Q: What is the starting design, and how does it sit on its target?

The target, elongation factor Ts from the Bacteroidota/Chlorobiota group: MHPGNKLASLVGFNLSSVDNIEDIGKNIAMQIAAMNPLGLNEADITQDIIDKEVEIGKDLARQEGKPEEMLEKIAMGRLKKFFKENTLINQTYIKDSKKTVMQYLKDANTDLRIGSFKRVSLG

The starting nanobody: QVQLQESGGGLVQAGGSLRLSCAASGRTDSIKVMGWFRQAPGKEREFVAAVYLNIDYTYNADSVKGRFTISRDNAKNTVSLQMNSLKPEDTAVYYCAASRGLQVRLPSFAYWGQGTQVTVSS

Modelled complex:
Amino acid sequence: MHPGNKLASLVGFNLSSVDNIEDIGKNIAMQIAAMNPLGLNEADITQDIIDKEVEIGKDLARQEGKPEEMLEKIAMGRLKKFFKENTLINQTYIKDSKKTVMQYLKDANTDLRIGSFKRVSLG
Amino acid sequence: QVQLQESGGGLVQAGGSLRLSCAASGRTDSIKVMGWFRQAPGKEREFVAAVYLNIDYTYNADSVKGRFTISRDNAKNTVSLQMNSLKPEDTAVYYCAASRGLQVRLPSFAYWGQGTQVTVSS
Repeated sequence: MHPGNKLASLVGFNLSSVDNIEDIGKNIAMQIAAMNPLGLNEADITQDIIDKEVEIGKDLARQEGKPEEMLEKIAMGRLKKFFKENTLINQTYIKDSKKTVMQYLKDANTDLRIGSFKRVSLG
Repeated sequence: QVQLQESGGGLVQAGGSLRLSCAASGRTDSIKVMGWFRQAPGKEREFVAAVYLNIDYTYNADSVKGRFTISRDNAKNTVSLQMNSLKPEDTAVYYCAASRGLQVRLPSFAYWGQGTQVTVSS
């Protein structure tokens, strides 16, 4: 018998009396499990991660033959996509690709926000 | 080496609007992020909004998304915060801040203005 890989995700909200909050919580927990965000928003992304992503972007632009003086600007432009894919509130909502996670929350209640989340590999 | 000067604070009724401005002077060529923080009495200073100057990308705190808009004036090293639909909870001293790095956390901001008071009455 081998240990199975199990994934658990938990989400906390700033409000408890929102209609359907349990279903909203399940949907966001599925998002976290499926999309593995690095943090809630841009402030959760550390400088060392940002620096690494900028260097990757510069290397890719250099491989495409872009001028050396343009590499940082091109890499910075690619950082926008990195934030969208790797921060929870900016991710495309997996159950409705026309919304971000933030838009989904605001549609349920304009004051609803995620306070915290955790994604844990069990096993 | 970098001086930040805020303007535009004041008293406003709930539901109203106010526009803050921050002018940067001095050695601004290495500044990558400018933004706004706020601090209410007895509370921790908290992030409001930031703009990444190279790519004109903005990031707003969740509590102000849809109500506040940060923008920059490329002709003047000036960053503005348009605050709409103001609530009494927005009452605070608002500080302009600037960073040479790309992280938008409070410790990354090395340069600060003196602050401008915003008071929102019921």

A: All structures and binding effects here come from computational prediction, not from experiment. Numbering is sequential along each chain.

In the binder's CDR2 loop, Y52, I55, Y57 and Y59 cover target N41, E42, A43, M76, K80 and F83. CDR3 residues L102 to R105 lie against target A43, T46, Q47, I50 and M76. K32 in CDR1 forms a salt bridge with target E72, and framework D62 rests on target M102 and R113.

Q: Binder Y57 hydrogen-bonds to target E42 and packs against K80 and F83. Does the Y57E variant hold on more tightly?

A: Seemingly not; its predicted grip loosens, so the starting design stays the reference. No reliable pose emerges. Glutamate probably suffers from lacking the ring and bringing negative charge near target E42.

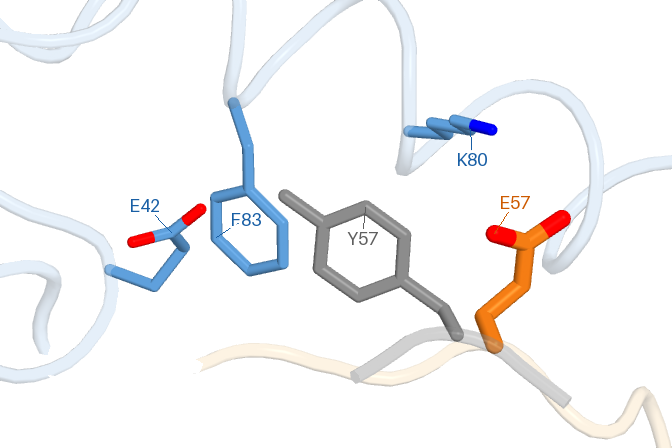
Y57E beside target E42, K80 and F83, with the old side chain gray, the new one orange and target residues blue. These views use one predicted model apiece and draw its polar contacts as dashes; the text follows the consensus of the predictions, so the two can differ.

Q: How does Y57W rate, with a larger ring replacing that same tyrosine?

A: Most likely harmful to predicted binding. The binder's placement is uncertain, but an aromatic ring alone appears insufficient.

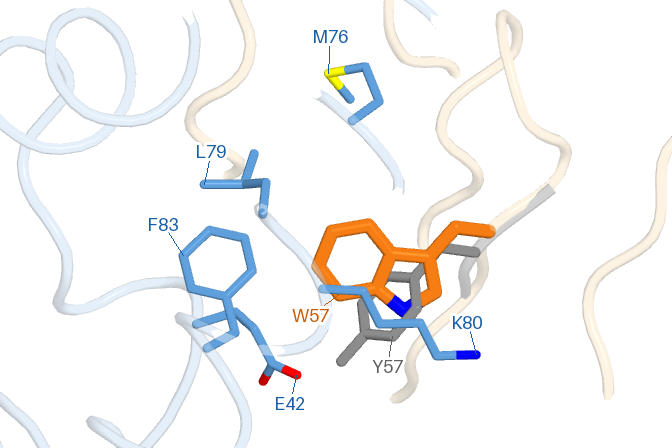
Y57W with target E42, K80 and F83.

Q: Binder Q103 touches target T46 and Q47, hydrogen-bonding with the latter. Would Q103N be expected to bind less well?

A: No, comparable binding is predicted, and the change is not kept. Asparagine retains a backbone hydrogen bond to target Q47 and bonds to the backbone of target I45, perhaps offsetting the contacts it gives up.

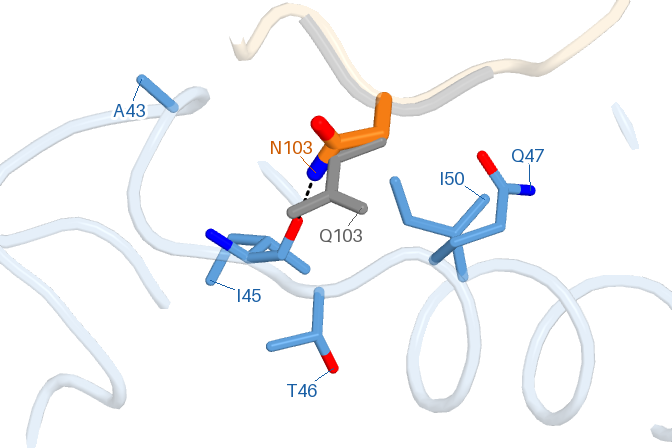
Q103N with target I45, T46 and Q47.

Q: Suppose that glutamine becomes glutamate instead. Would Q103E be an upgrade?

A: Yes, a large predicted upgrade, and it becomes the reference. E103 keeps only its packing against target T46, while binder Y57 gains target K84 and binder I55 loses target K80. These contacts do not readily explain the gain.

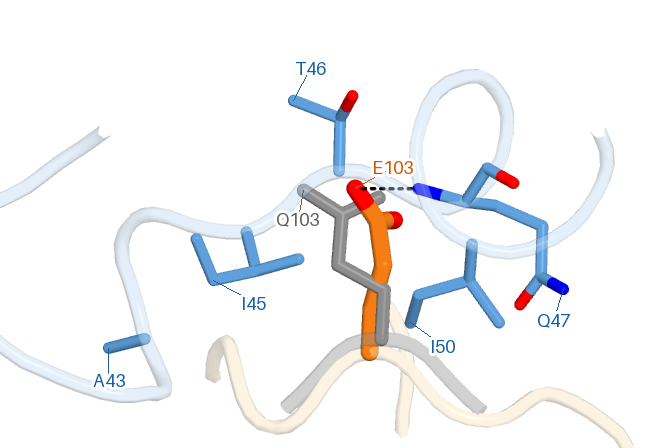
Q103E with target T46, Q47 and I50.

Q: In CDR2, N54 grazes target M76, while Y57 bonds to target E42 and lies against K80, F83 and K84. Does N54I+Y57M hold on more tightly?

A: Seemingly not; the modelled grip loosens. I54 reaches target E72 and K73, while M57 keeps only target K80 and F83. The lost bond to E42 may be responsible, though the changes cannot be separated.

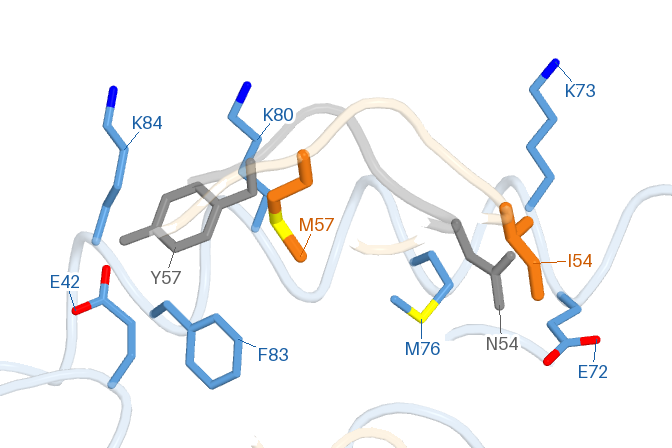
N54I+Y57M with target E42, E72, K73, K80 and F83.

Q: How does Y57F rate, removing just the hydroxyl that bonds to target E42?

A: Very harmful, according to the prediction. There is no dependable pose to inspect, but the result suggests that the hydroxyl matters.

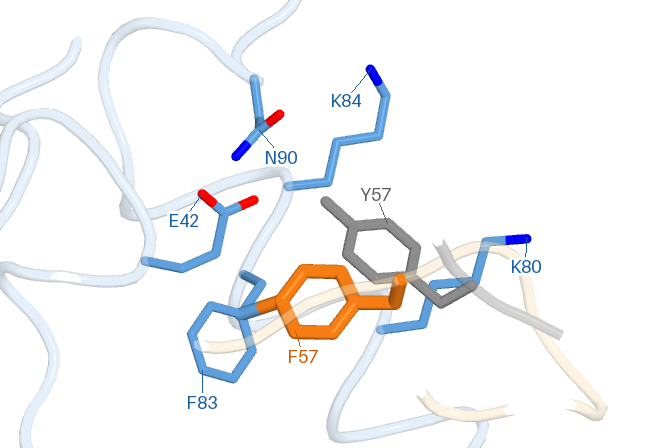
Y57F with target E42, K80, F83 and K84.

Q: Binder I55 rests on target M76, and binder Y59 bonds to target N41 while covering E42 and A43. Would I55Y+Y59T be expected to bind less well than the reference?

A: Yes, its predicted binding is far weaker, with no settled placement. Crowding at position 55 or loss of the ring at 59 could each contribute.

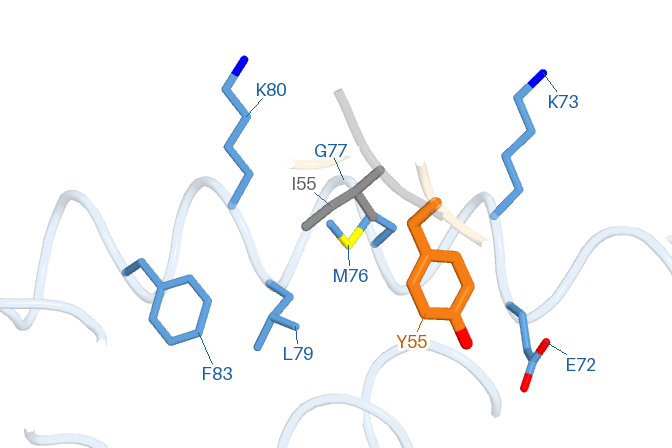
I55Y with target M76, L79 and K80.

Q: Suppose Y57E replaces the tyrosine facing target E42, now with E103 in the binder. Would that be an upgrade?

A: No, a large predicted downgrade. The pose is again unresolved, and repulsion from target E42 remains a plausible contributor.

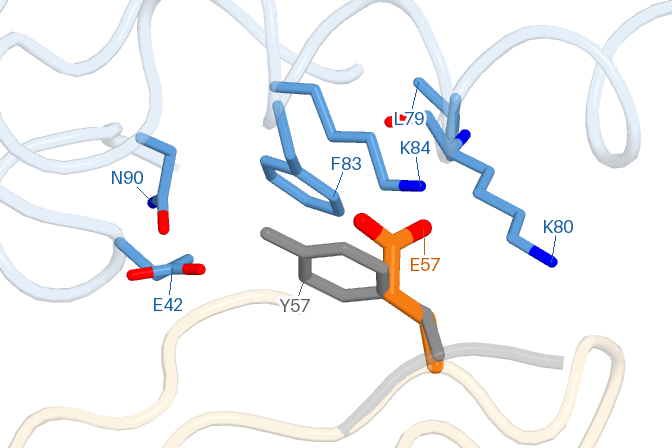
Y57E laid onto the earlier design's pose, with target E42, K80, F83 and K84.

Q: Binder Y52 leans on target F83. Does Y52W hold on more tightly?

A: Seemingly yes; predicted binding improves, and Q103E+Y52W is now the reference. W52 spans target E42 and F83, and binder K32's salt bridge with target E72, absent from the previous reference, returns. The broader ring probably covers this helical surface more fully.

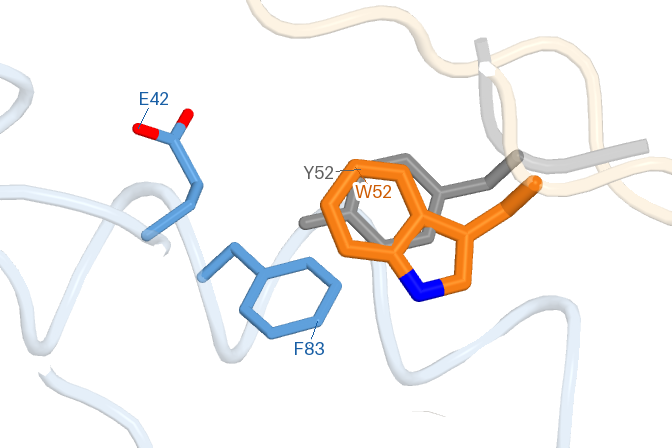
Y52W with target E42 and F83.

Q: Binder L102 nestles against target I50 and M76, its backbone bonding to Q47. How does L102N rate?

A: Most likely harmful to modelled binding. Asparagine keeps those contacts, and binder I55 gains packing and a backbone bond with target K80. Still, a polar amide probably suits the greasy patch less well than leucine.

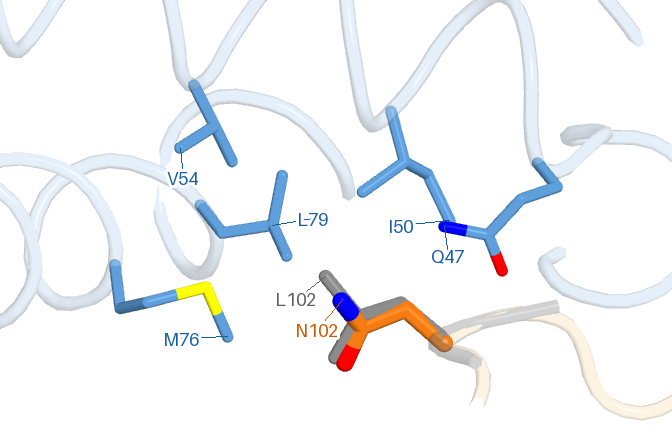
L102N with target Q47, I50 and M76.

Q: Binder R105 only brushes target A43 and T46. Would R105L be expected to bind less well?

A: Yes, its predicted binding is weaker. Leucine just skims target A43, and such faint contacts leave the loss unexplained.

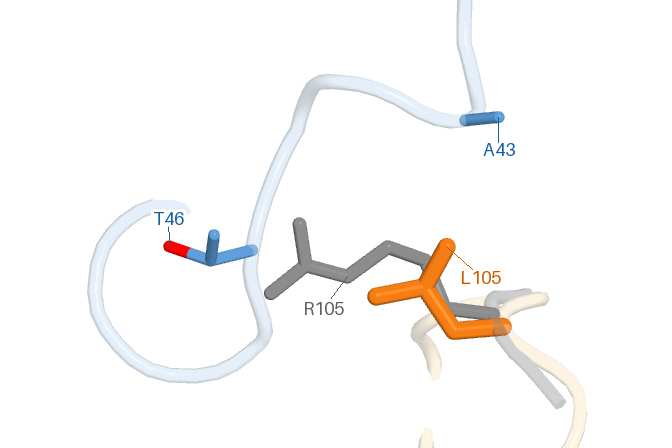
R105L with target A43 and T46.

Q: Binder V104 sits on target A43, and binder Y57 meets target E42, K80 and F83. Would swapping in Y57M+V104D be an upgrade?

A: No, a steep computed downgrade, without a trustworthy pose. Losing the tyrosine and pressing a charge against target A43 may both hurt.

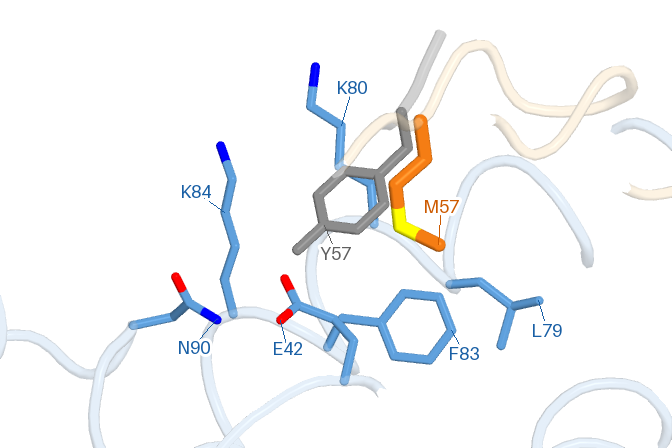
Y57M laid onto the earlier design's pose, with target E42, K80 and F83.

Q: Binder Y59 bonds to target N41 and, like binder V104, touches target A43. Does Y59L+V104A hold on more tightly?

A: Seemingly not; its predicted grip loosens. Both positions keep their packing partners, binder framework F47 reaches target A43, and binder I55 engages target K80. However, the bond to target N41 and binder K32's salt bridge disappear. Those losses or the smaller side chains may explain the decline.

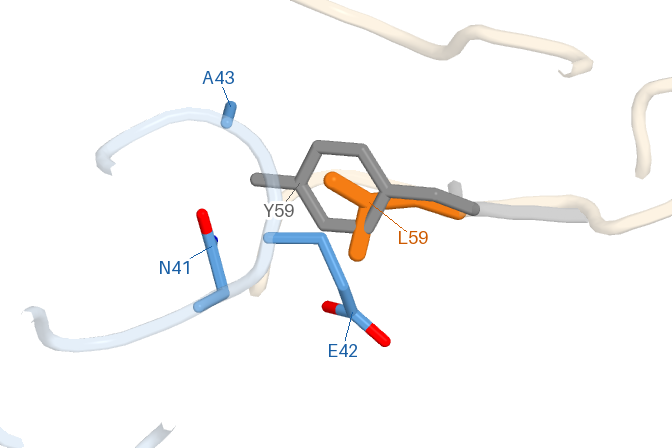
Y59L with target N41, E42 and A43.

Q: With W52 in the binder, how does Y57F rate, again removing the hydroxyl that meets target E42?

A: Most likely very harmful to predicted binding. F57 still lies against target E42, K80 and F83, but the hydrogen bond is gone. That strongly suggests packing alone cannot replace it.

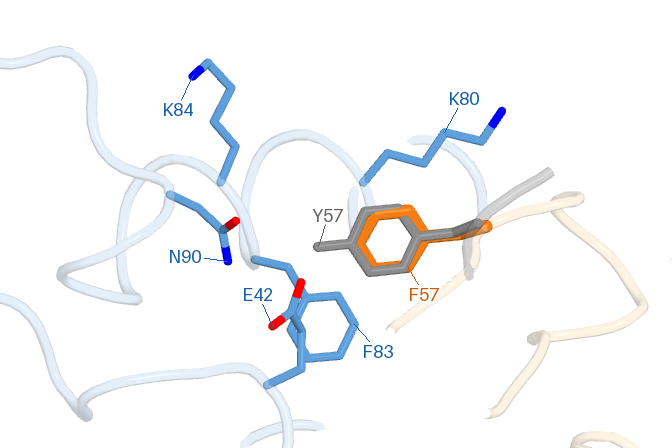
Y57F with target E42, K80 and F83.

Q: Binder N54 lightly contacts target M76, and G101 in CDR3 scarcely reaches target Q47. Would N54D+G101K be expected to bind less well?

A: No; it is predicted to bind better, and both changes join the reference. Their own contacts stay marginal, while binder I55 gains a backbone hydrogen bond to target K80. The loops may settle differently, but neither change can be credited alone.

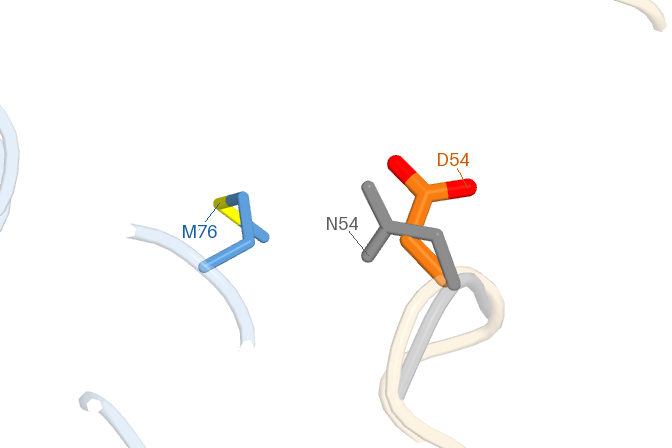
N54D with target M76.

Q: Besides that bond, binder I55 now fits against target M76, L79 and K80. Would I55T be an upgrade?

A: No, a predicted downgrade. Threonine keeps the backbone bond but loses target L79. Binder D54 also ends up near the like-charged target E72, and binder E103 loses target T46. Reduced hydrophobic contact and charge repulsion are plausible causes.

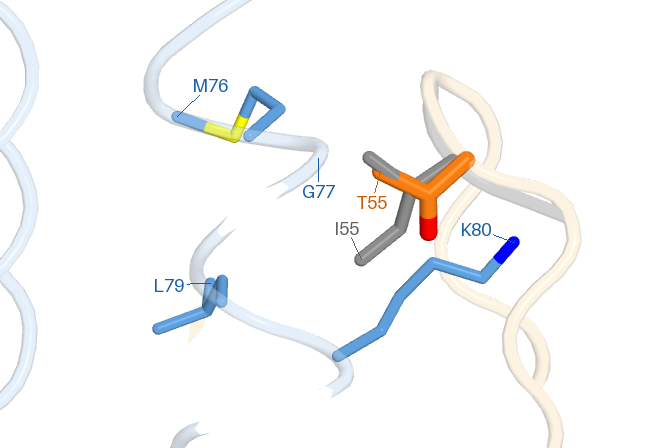
I55T with target M76, L79 and K80.

Q: Which design comes out best overall?

A: Y52W+N54D+G101K+Q103E, which is predicted to bind far better than the start and has a confidently modelled interface.

Its sequence: QVQLQESGGGLVQAGGSLRLSCAASGRTDSIKVMGWFRQAPGKEREFVAAVWLDIDYTYNADSVKGRFTISRDNAKNTVSLQMNSLKPEDTAVYYCAASRKLEVRLPSFAYWGQGTQVTVSS

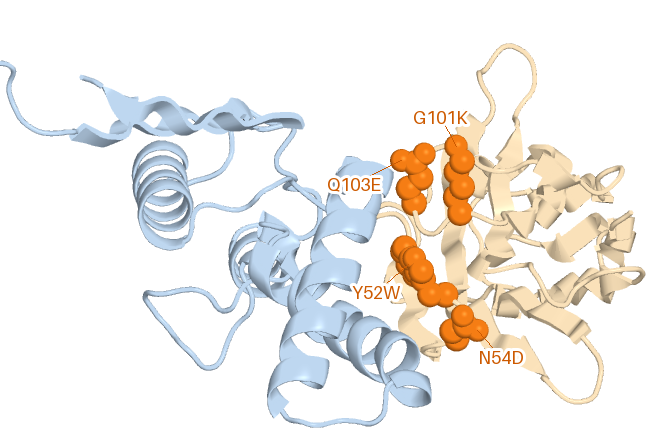
The whole final complex, with the target pale blue, the binder pale orange and side chains that differ from the start as orange spheres.

Q: What does this target want from a binder?

A: The predictions favor an aromatic CDR2 face built around Y57, whose hydroxyl bonds to target E42 and whose ring meets target K80, F83 and K84. They prefer tryptophan at binder position 52, against target E42 and F83, and hydrophobic I55 over target M76 and L79. Binder Y59, bonded to target N41, and V104, on target A43, look worth keeping, though that evidence comes from paired changes.

In CDR3, they favor hydrophobic L102 against target I50 and M76, and glutamate at 103, which in the final model touches target T46 and hydrogen-bonds with Q47. At the edges, binder D54 and K101 are favored together, and R105 is preferred over leucine despite its faint contacts. The predictions argue against polar replacements at binder positions 55 and 102 and, most consistently, against replacing Y57, even with another aromatic residue.